The starting design was an 88-residue helical minibinder, modeled against a largely helical face of a DUF5405 domain-containing protein from Enterobacterales.

Target sequence: MRKIINSHLAITVQEKTKNRPRRLVLETSHTHAGITSWGVLAIYDRKVMLLRDLVSECVGRFVDGNPQFNESDYLLLVEQLAGLYLEALRELNWTGA

Starting binder sequence: SKKERENRLLALFMEHLVIAVAARYIEDPEEKKRVFEEEKELAVKVLKQMSPELKERNKRVVEKLLERIPDDPMDRQLVDFFKAVINA

The predicted pose of the binder on its target:
Amino acid sequence: MRKIINSHLAITVQEKTKNRPRRLVLETSHTHAGITSWGVLAIYDRKVMLLRDLVSECVGRFVDGNPQFNESDYLLLVEQLAGLYLEALRELNWTGA
Amino acid sequence: SKKERENRLLALFMEHLVIAVAARYIEDPEEKKRVFEEEKELAVKVLKQMSPELKERNKRVVEKLLERIPDDPMDRQLVDFFKAVINA
Repeated sequence: MRKIINSHLAITVQEKTKNRPRRLVLETSHTHAGITSWGVLAIYDRKVMLLRDLVSECVGRFVDGNPQFNESDYLLLVEQLAGLYLEALRELNWTGA
Repeated sequence: SKKERENRLLALFMEHLVIAVAARYIEDPEEKKRVFEEEKELAVKVLKQMSPELKERNKRVVEKLLERIPDDPMDRQLVDFFKAVINA
């Protein structure tokens, strides 16, 4: 089941099959002609690796769009992304625990 | 390019900083300790790769974050993380 984290990112847990172990999937959205779809950004076997890439993706988007951001923007972003990390961690522990 | 490298270093450092800030709310004390120690080691490694100007900018941000943390035993590991980064 897909858990949407924000407008760009979602998490899915793929259950184990005979041929592969359980996998954690980080997904990204894109919109074309008003239609939003989800595609696989990366696949992980460890929660911590998914969580790091989730944060890295958000930070990268911010830095690329705002190369001259001030300290207040930086501090605010850190707190907002820490909240998203915790939300994602709780979701992964709920479904994978 | 130099701009791309600096953006990657900044993104990596901010990632470690975000995870450390989030870690203050981890309930399992063993998981909390592991996350703080790992993120501290990684954040320092990233800082050492930065130009002096970028390093100083990020240390100043961490100093501002440290000022906002109350003096509470719950936050001791986060304070220790911030101090390690500032002194690297």

The binder's first helix supplied most of the interface. Its L10, M14 and L17 gathered around target Y74, V18 sat among target V55, V78, L81 and A82, and A22 and Y25 reached target L86. The third helix lay alongside, running from target F69 to E79, while E39 on the second helix formed a salt bridge with target R52. All structures and binding effects described here were computed, and none was tested by experiment.

The first trial, N7R, came out ahead in the prediction. Near the start of the first helix, the asparagine had rested against target V63. Arginine kept that contact and extended its positive charge to target D64, forming a salt bridge that plausibly explained the gain. This variant became the current lead.

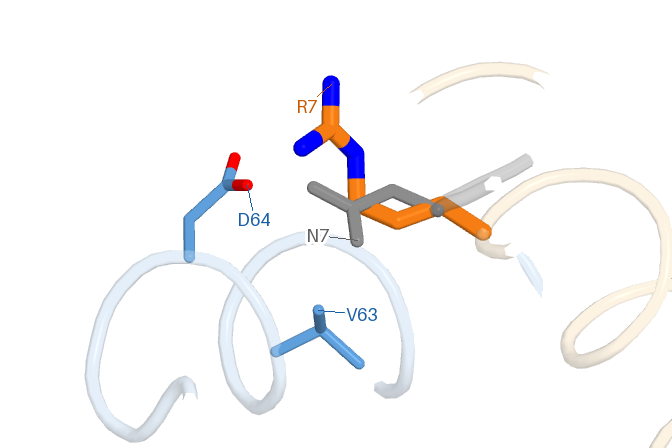
N7R beside target V63 and D64, with the old side chain in gray, the new one in orange and target residues in blue. Throughout, dashed lines are the polar contacts of just the one model drawn; the description keeps to bonds found in a majority of the models.

With F13L, predicted binding was weaker than for the current lead. Phenylalanine and leucine both only grazed target Y74 from the first helix, but elsewhere binder L17, R60 and L65 lost their packing against target V78, E71 and E79, respectively. The ring may have helped position its neighbors despite making little contact itself.

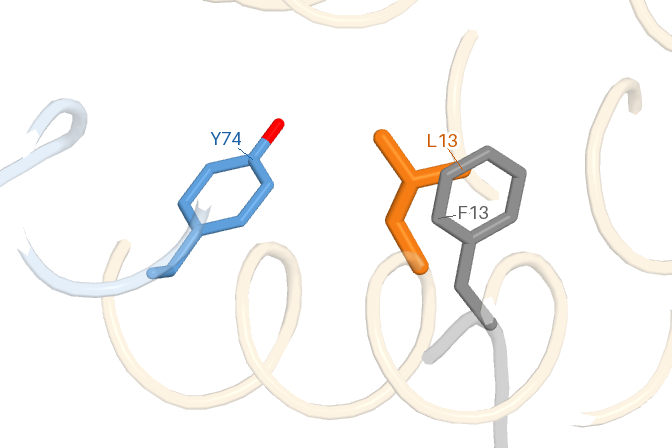
F13L next to target Y74.

R68V, in the third helix, fell behind in the prediction. Arginine had lain against target L75 and E79 and paired with the latter's negative charge. Valine, short and uncharged, made no lasting contact with the target, so the loss probably reflected both reach and charge.

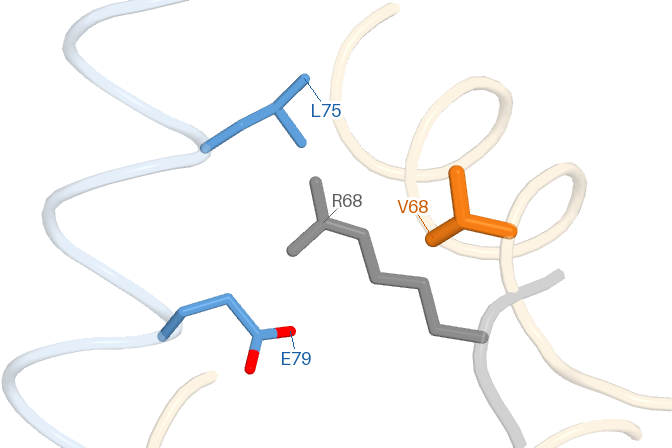
R68V with target L75 and E79.

The swap M14W made predicted binding far weaker. Methionine had fitted among target V59, Y74 and L77 from the middle of the first helix, whereas the tryptophan variant could not be placed reliably. With no trustworthy new contacts to inspect, one can only infer that a rigid double ring was too bulky for a site that accommodated a flexible chain.

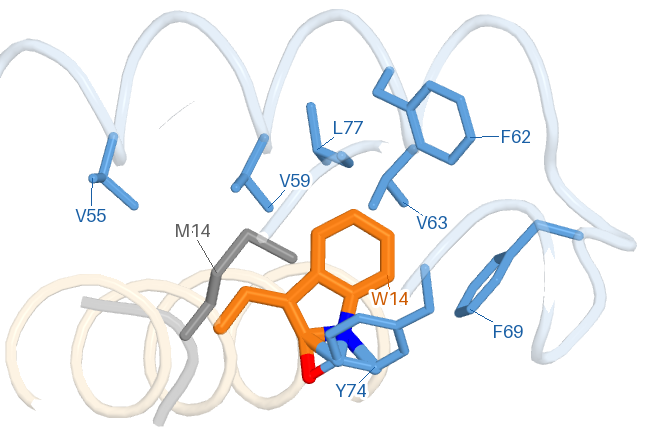
M14W amid target residues including V59, F69, Y74 and L77.

E15Q left the prediction about level. Glutamine preserved this first-helix position's packing against target R52 and V55 but gave up the salt bridge to R52, suggesting that this particular charge pair added little. The current lead kept its glutamate.

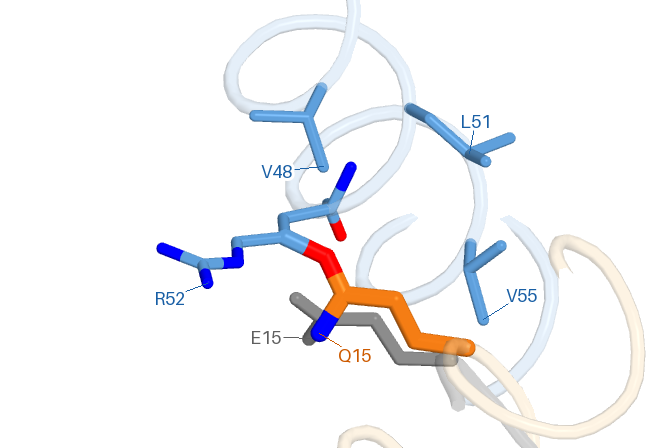
E15Q near target V48, L51, R52 and V55.

Next came Y25D, which finished far ahead in the prediction. At the end of the first helix, tyrosine had simply leaned on target L86. Aspartate still touched L86 and also engaged target K47 through a salt bridge and a hydrogen bond involving the backbone. Packing changed further along the helix too, with binder E15 meeting target S56 and V59. A well-placed negative charge seemed more useful here than a large aromatic surface, and Y25D joined N7R in the current lead.

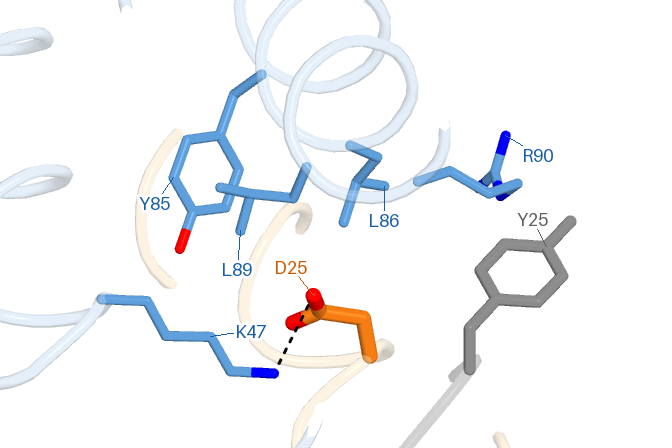
Y25D with target K47, Y85, L86, L89 and R90.

Predicted binding grew stronger with N58S. The third-helix asparagine had packed against target Y74 and hydrogen-bonded to it, while serine merely brushed target F69. Around it, however, binder L54 and V61 gained contact with target F69, and binder R57 formed a salt bridge with target E71, although some first-helix packing was lost. The smaller side chain may have let the third helix settle more favorably, enough to outweigh a hydrogen bond. The swap was carried forward with N7R and Y25D.

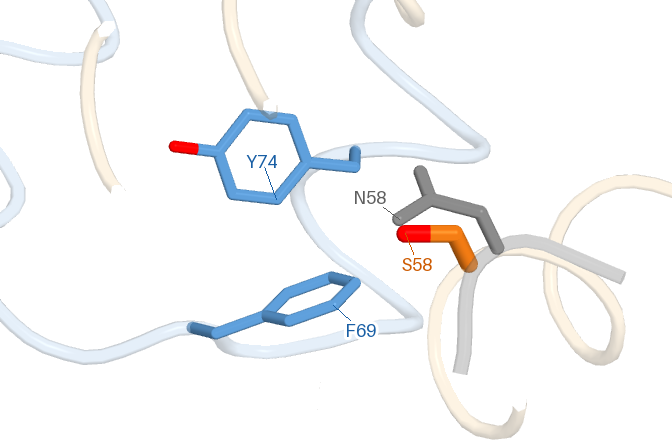
N58S beside target F69 and Y74.

A11I put the design far behind the current lead in the prediction. Alanine had touched target V63, whereas isoleucine met target V59 and G60. Some neighbors gained contacts, but further along the first helix, E15, I19 and A22 lost theirs with target V59, V55 and L51, respectively. The branched side chain may have acted as a wedge where the two proteins ran close together.

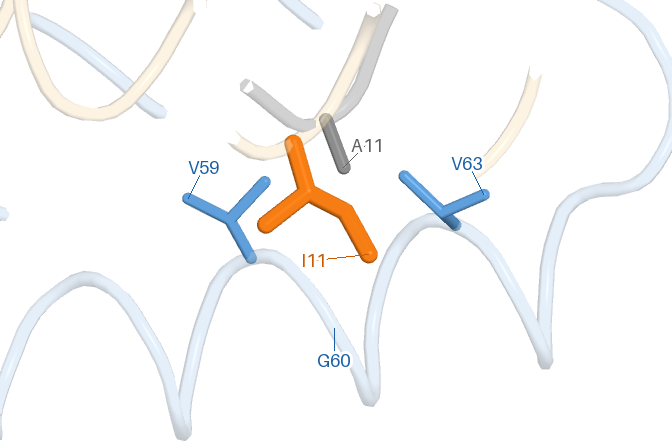
A11I facing target V59, G60 and V63.

After I19D, predicted binding was much weaker. Isoleucine had projected from the first helix onto target L51, R52 and V55. Aspartate hardly reached target V48 and L51, and the binder shifted its position. Although a positive arginine was nearby, the site apparently needed a nonpolar side chain more than an opposite charge.

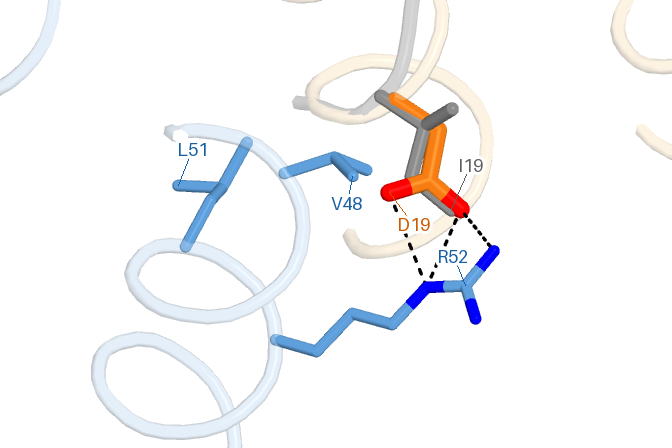
I19D near target V48, L51 and R52, with the old binder superimposed on the new pose.

The trial of L65N ended far behind in the prediction. From the third helix, leucine had spanned target L75, V78 and E79, and asparagine retained only L75. A shorter, polar amide was probably a poor cover for this largely hydrophobic patch, since burying an amide is costly without a hydrogen-bond partner.

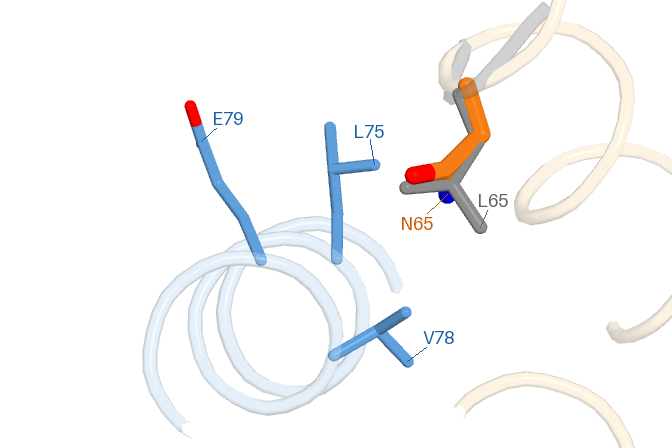
L65N against target L75, V78 and E79.

R24V weakened predicted binding greatly. Arginine, late in the first helix, had only skimmed target L86, and valine found no steady partner, so the direct contacts did not explain the size of the drop. Packing rearranged elsewhere, including the loss of binder I19 against target V55, which suggested an indirect effect on how the helix sat.

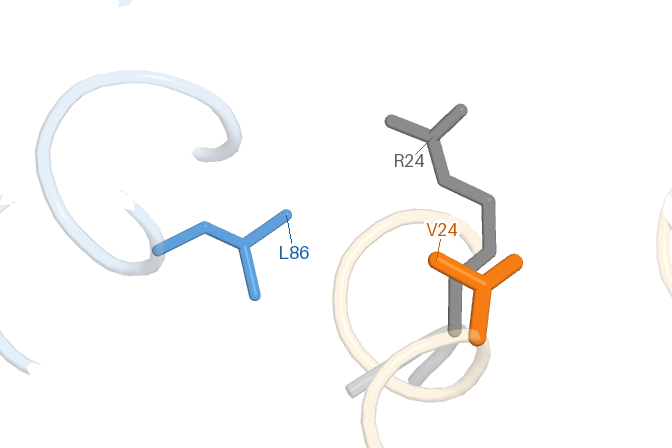
R24V near target L86.

With A22V, the design came out far behind in the prediction. The first-helix alanine had nestled against target L51 and Y85. Valine left L51 and met target A82, Y85 and L86, while binder E15 lost target S56 and V59. Even this modest increase in bulk seemed to alter the fit two helical turns away.

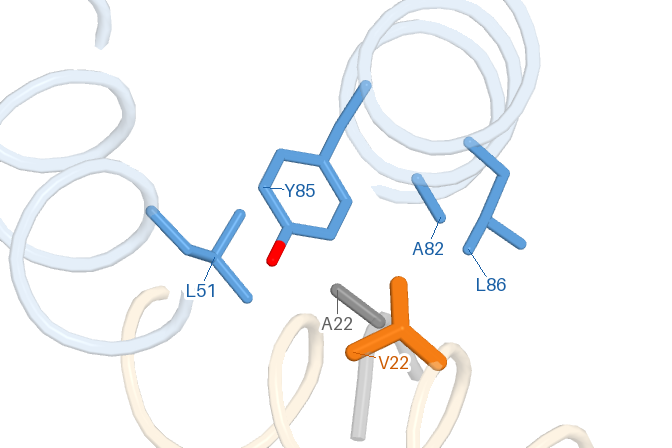
A22V among target L51, A82, Y85 and L86.

L17I made no appreciable difference to predicted binding. Both side chains reached target V78 from the first helix, so the position appeared to tolerate different branching when size and hydrophobicity were preserved. Leucine stayed in the current lead.

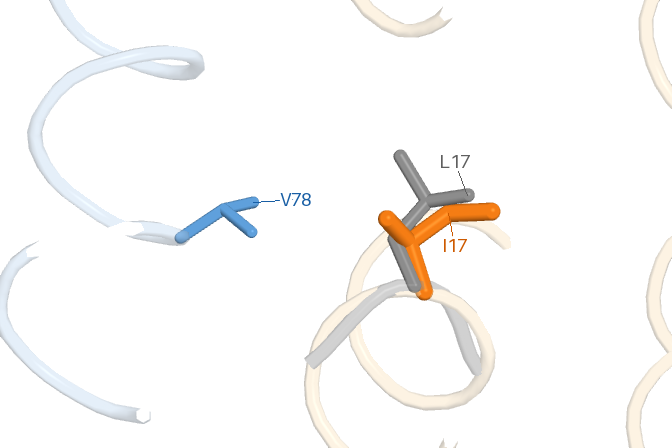
L17I beside target V78.

Predicted binding was far weaker with A22F. Phenylalanine kept alanine's partners, target L51 and Y85, and added target K47, V48, L86 and L89. Yet the salt bridges from binder D25 to target K47 and from binder E38 to target R52 disappeared. Together with the valine result, this suggested that position 22 needed to stay small, because a larger residue could touch more of the target while spoiling the surrounding fit.

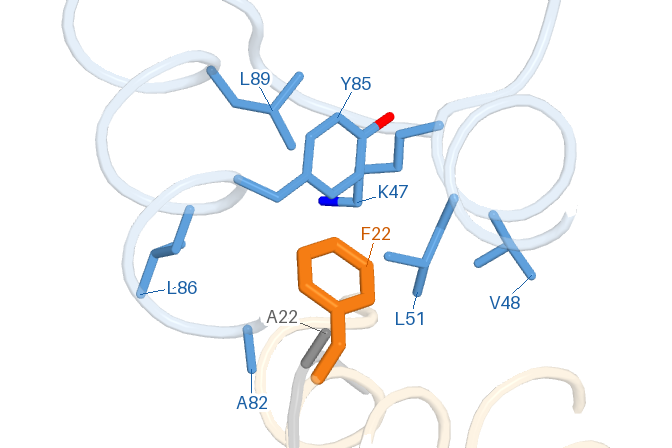
A22F surrounded by target residues including K47, L51, Y85 and L86.

L10P trailed the current lead by a wide margin in the prediction. Leucine had contacted the rings of target F69 and Y74, and proline kept only Y74. Proline also lacks the backbone amide hydrogen that a regular helix uses, so distortion of the first helix may have compounded the lost packing.

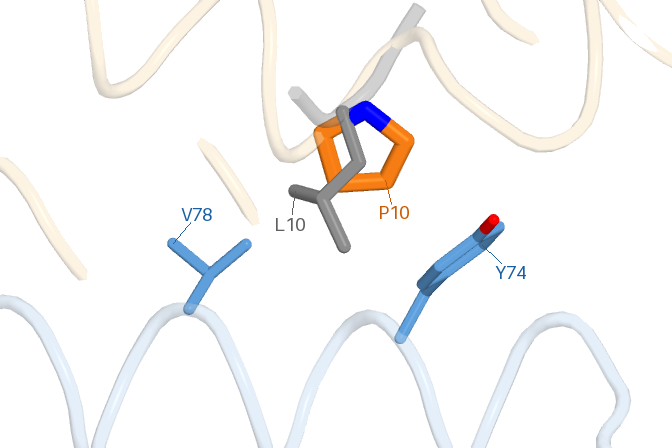
L10P with target Y74 and V78, with the old binder superimposed on the new pose.

The swap I19Y gave much weaker predicted binding. Tyrosine touched target L51, R52 and V55 just as isoleucine had, so its own partners offered no explanation. Elsewhere, binder A11 and E15 lost target V63 and S56, and the hydrogen bond between binder D25 and target K47 vanished. Making room for the ring may have unsettled the helix along its length.

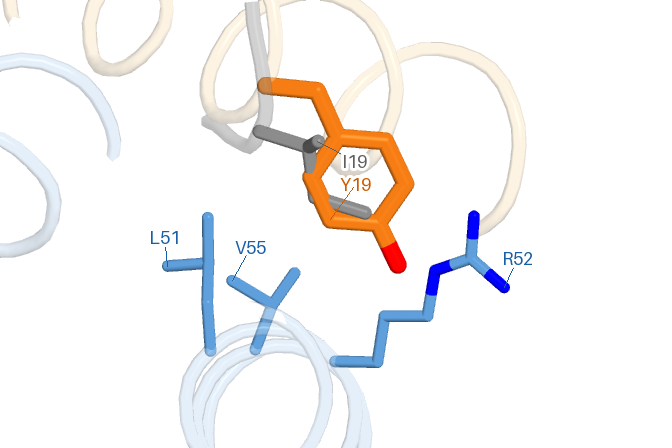
I19Y against target L51, R52 and V55.

K64W landed far behind in the prediction. The third-helix lysine had laid its hydrocarbon stem on target L75 and paired its charged tip with target E71. No dependable bound arrangement emerged for the tryptophan variant, leaving lost charge and added bulk as possible causes that could not be separated.

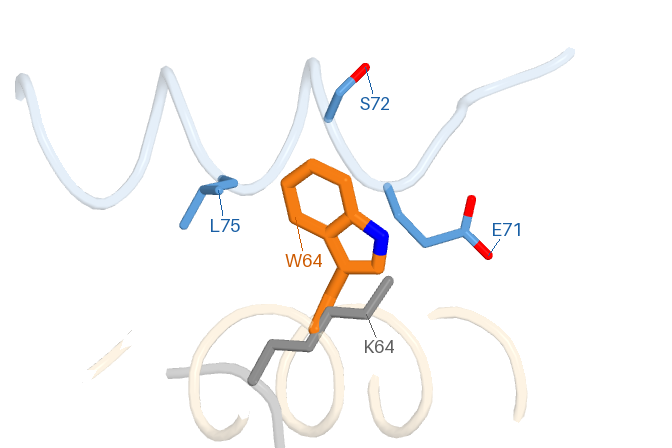
K64W near target E71, S72 and L75.

With I19T, predicted binding fell sharply. Threonine kept isoleucine's contact with target L51 but lost target R52 and V55. It branches at the same carbon as isoleucine but is shorter and more polar. Alongside the aspartate and tyrosine results, this pointed to a need for both hydrophobic character and moderate size at position 19.

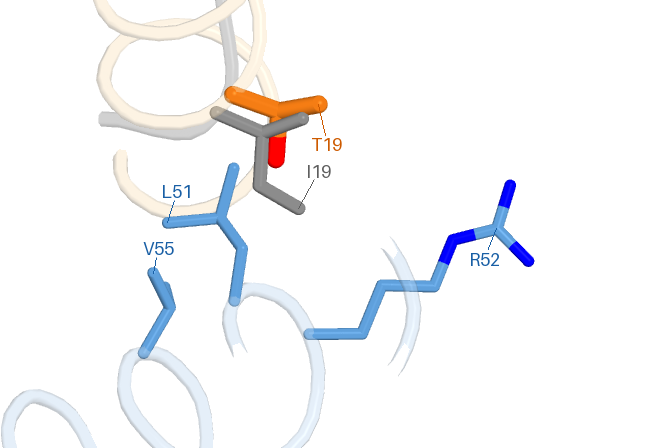
I19T beside target L51, R52 and V55.

The best design overall carried N7R, Y25D and N58S. It came out far ahead of the starting design in the prediction, and its interface was modeled with confidence.

Final binder sequence: SKKERERRLLALFMEHLVIAVAARDIEDPEEKKRVFEEEKELAVKVLKQMSPELKERSKRVVEKLLERIPDDPMDRQLVDFFKAVINA

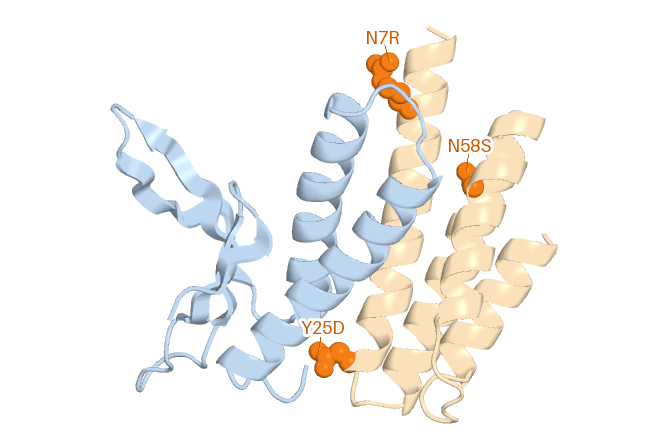
The final complex, with the target in pale blue, the binder in pale orange and the side chains changed by N7R, Y25D and N58S as orange spheres.

Against this target, the predictions favored a closely fitted hydrophobic stripe on the binder's first helix. That meant leucine at 10 and flexible methionine at 14 against target F69 and Y74, leucine or isoleucine at 17 against target V78, and isoleucine at 19 against target L51, R52 and V55. Binder V18 lay at the center of the stripe but was never varied. Small residues were preferred at 11 and 22, both alanine. On the third helix, the predictions favored a small serine at 58 and a hydrophobic leucine at 65 over target L75 and V78.

Around that core, they favored complementary charges: binder D25 for target K47, binder K64 for target E71, and binder R68 for target E79. Arginine was also preferred at 7, although its salt bridge to target D64 was absent from the final model, while the charge at 15 appeared dispensable. Binder F13 and R24 were worth keeping despite their slight contact with the target. The changes to avoid, by these predictions, were extra bulk at 11, 14, 19, 22 or 64, short polar side chains at 19 or 65, a short uncharged one at 68, and proline at 10.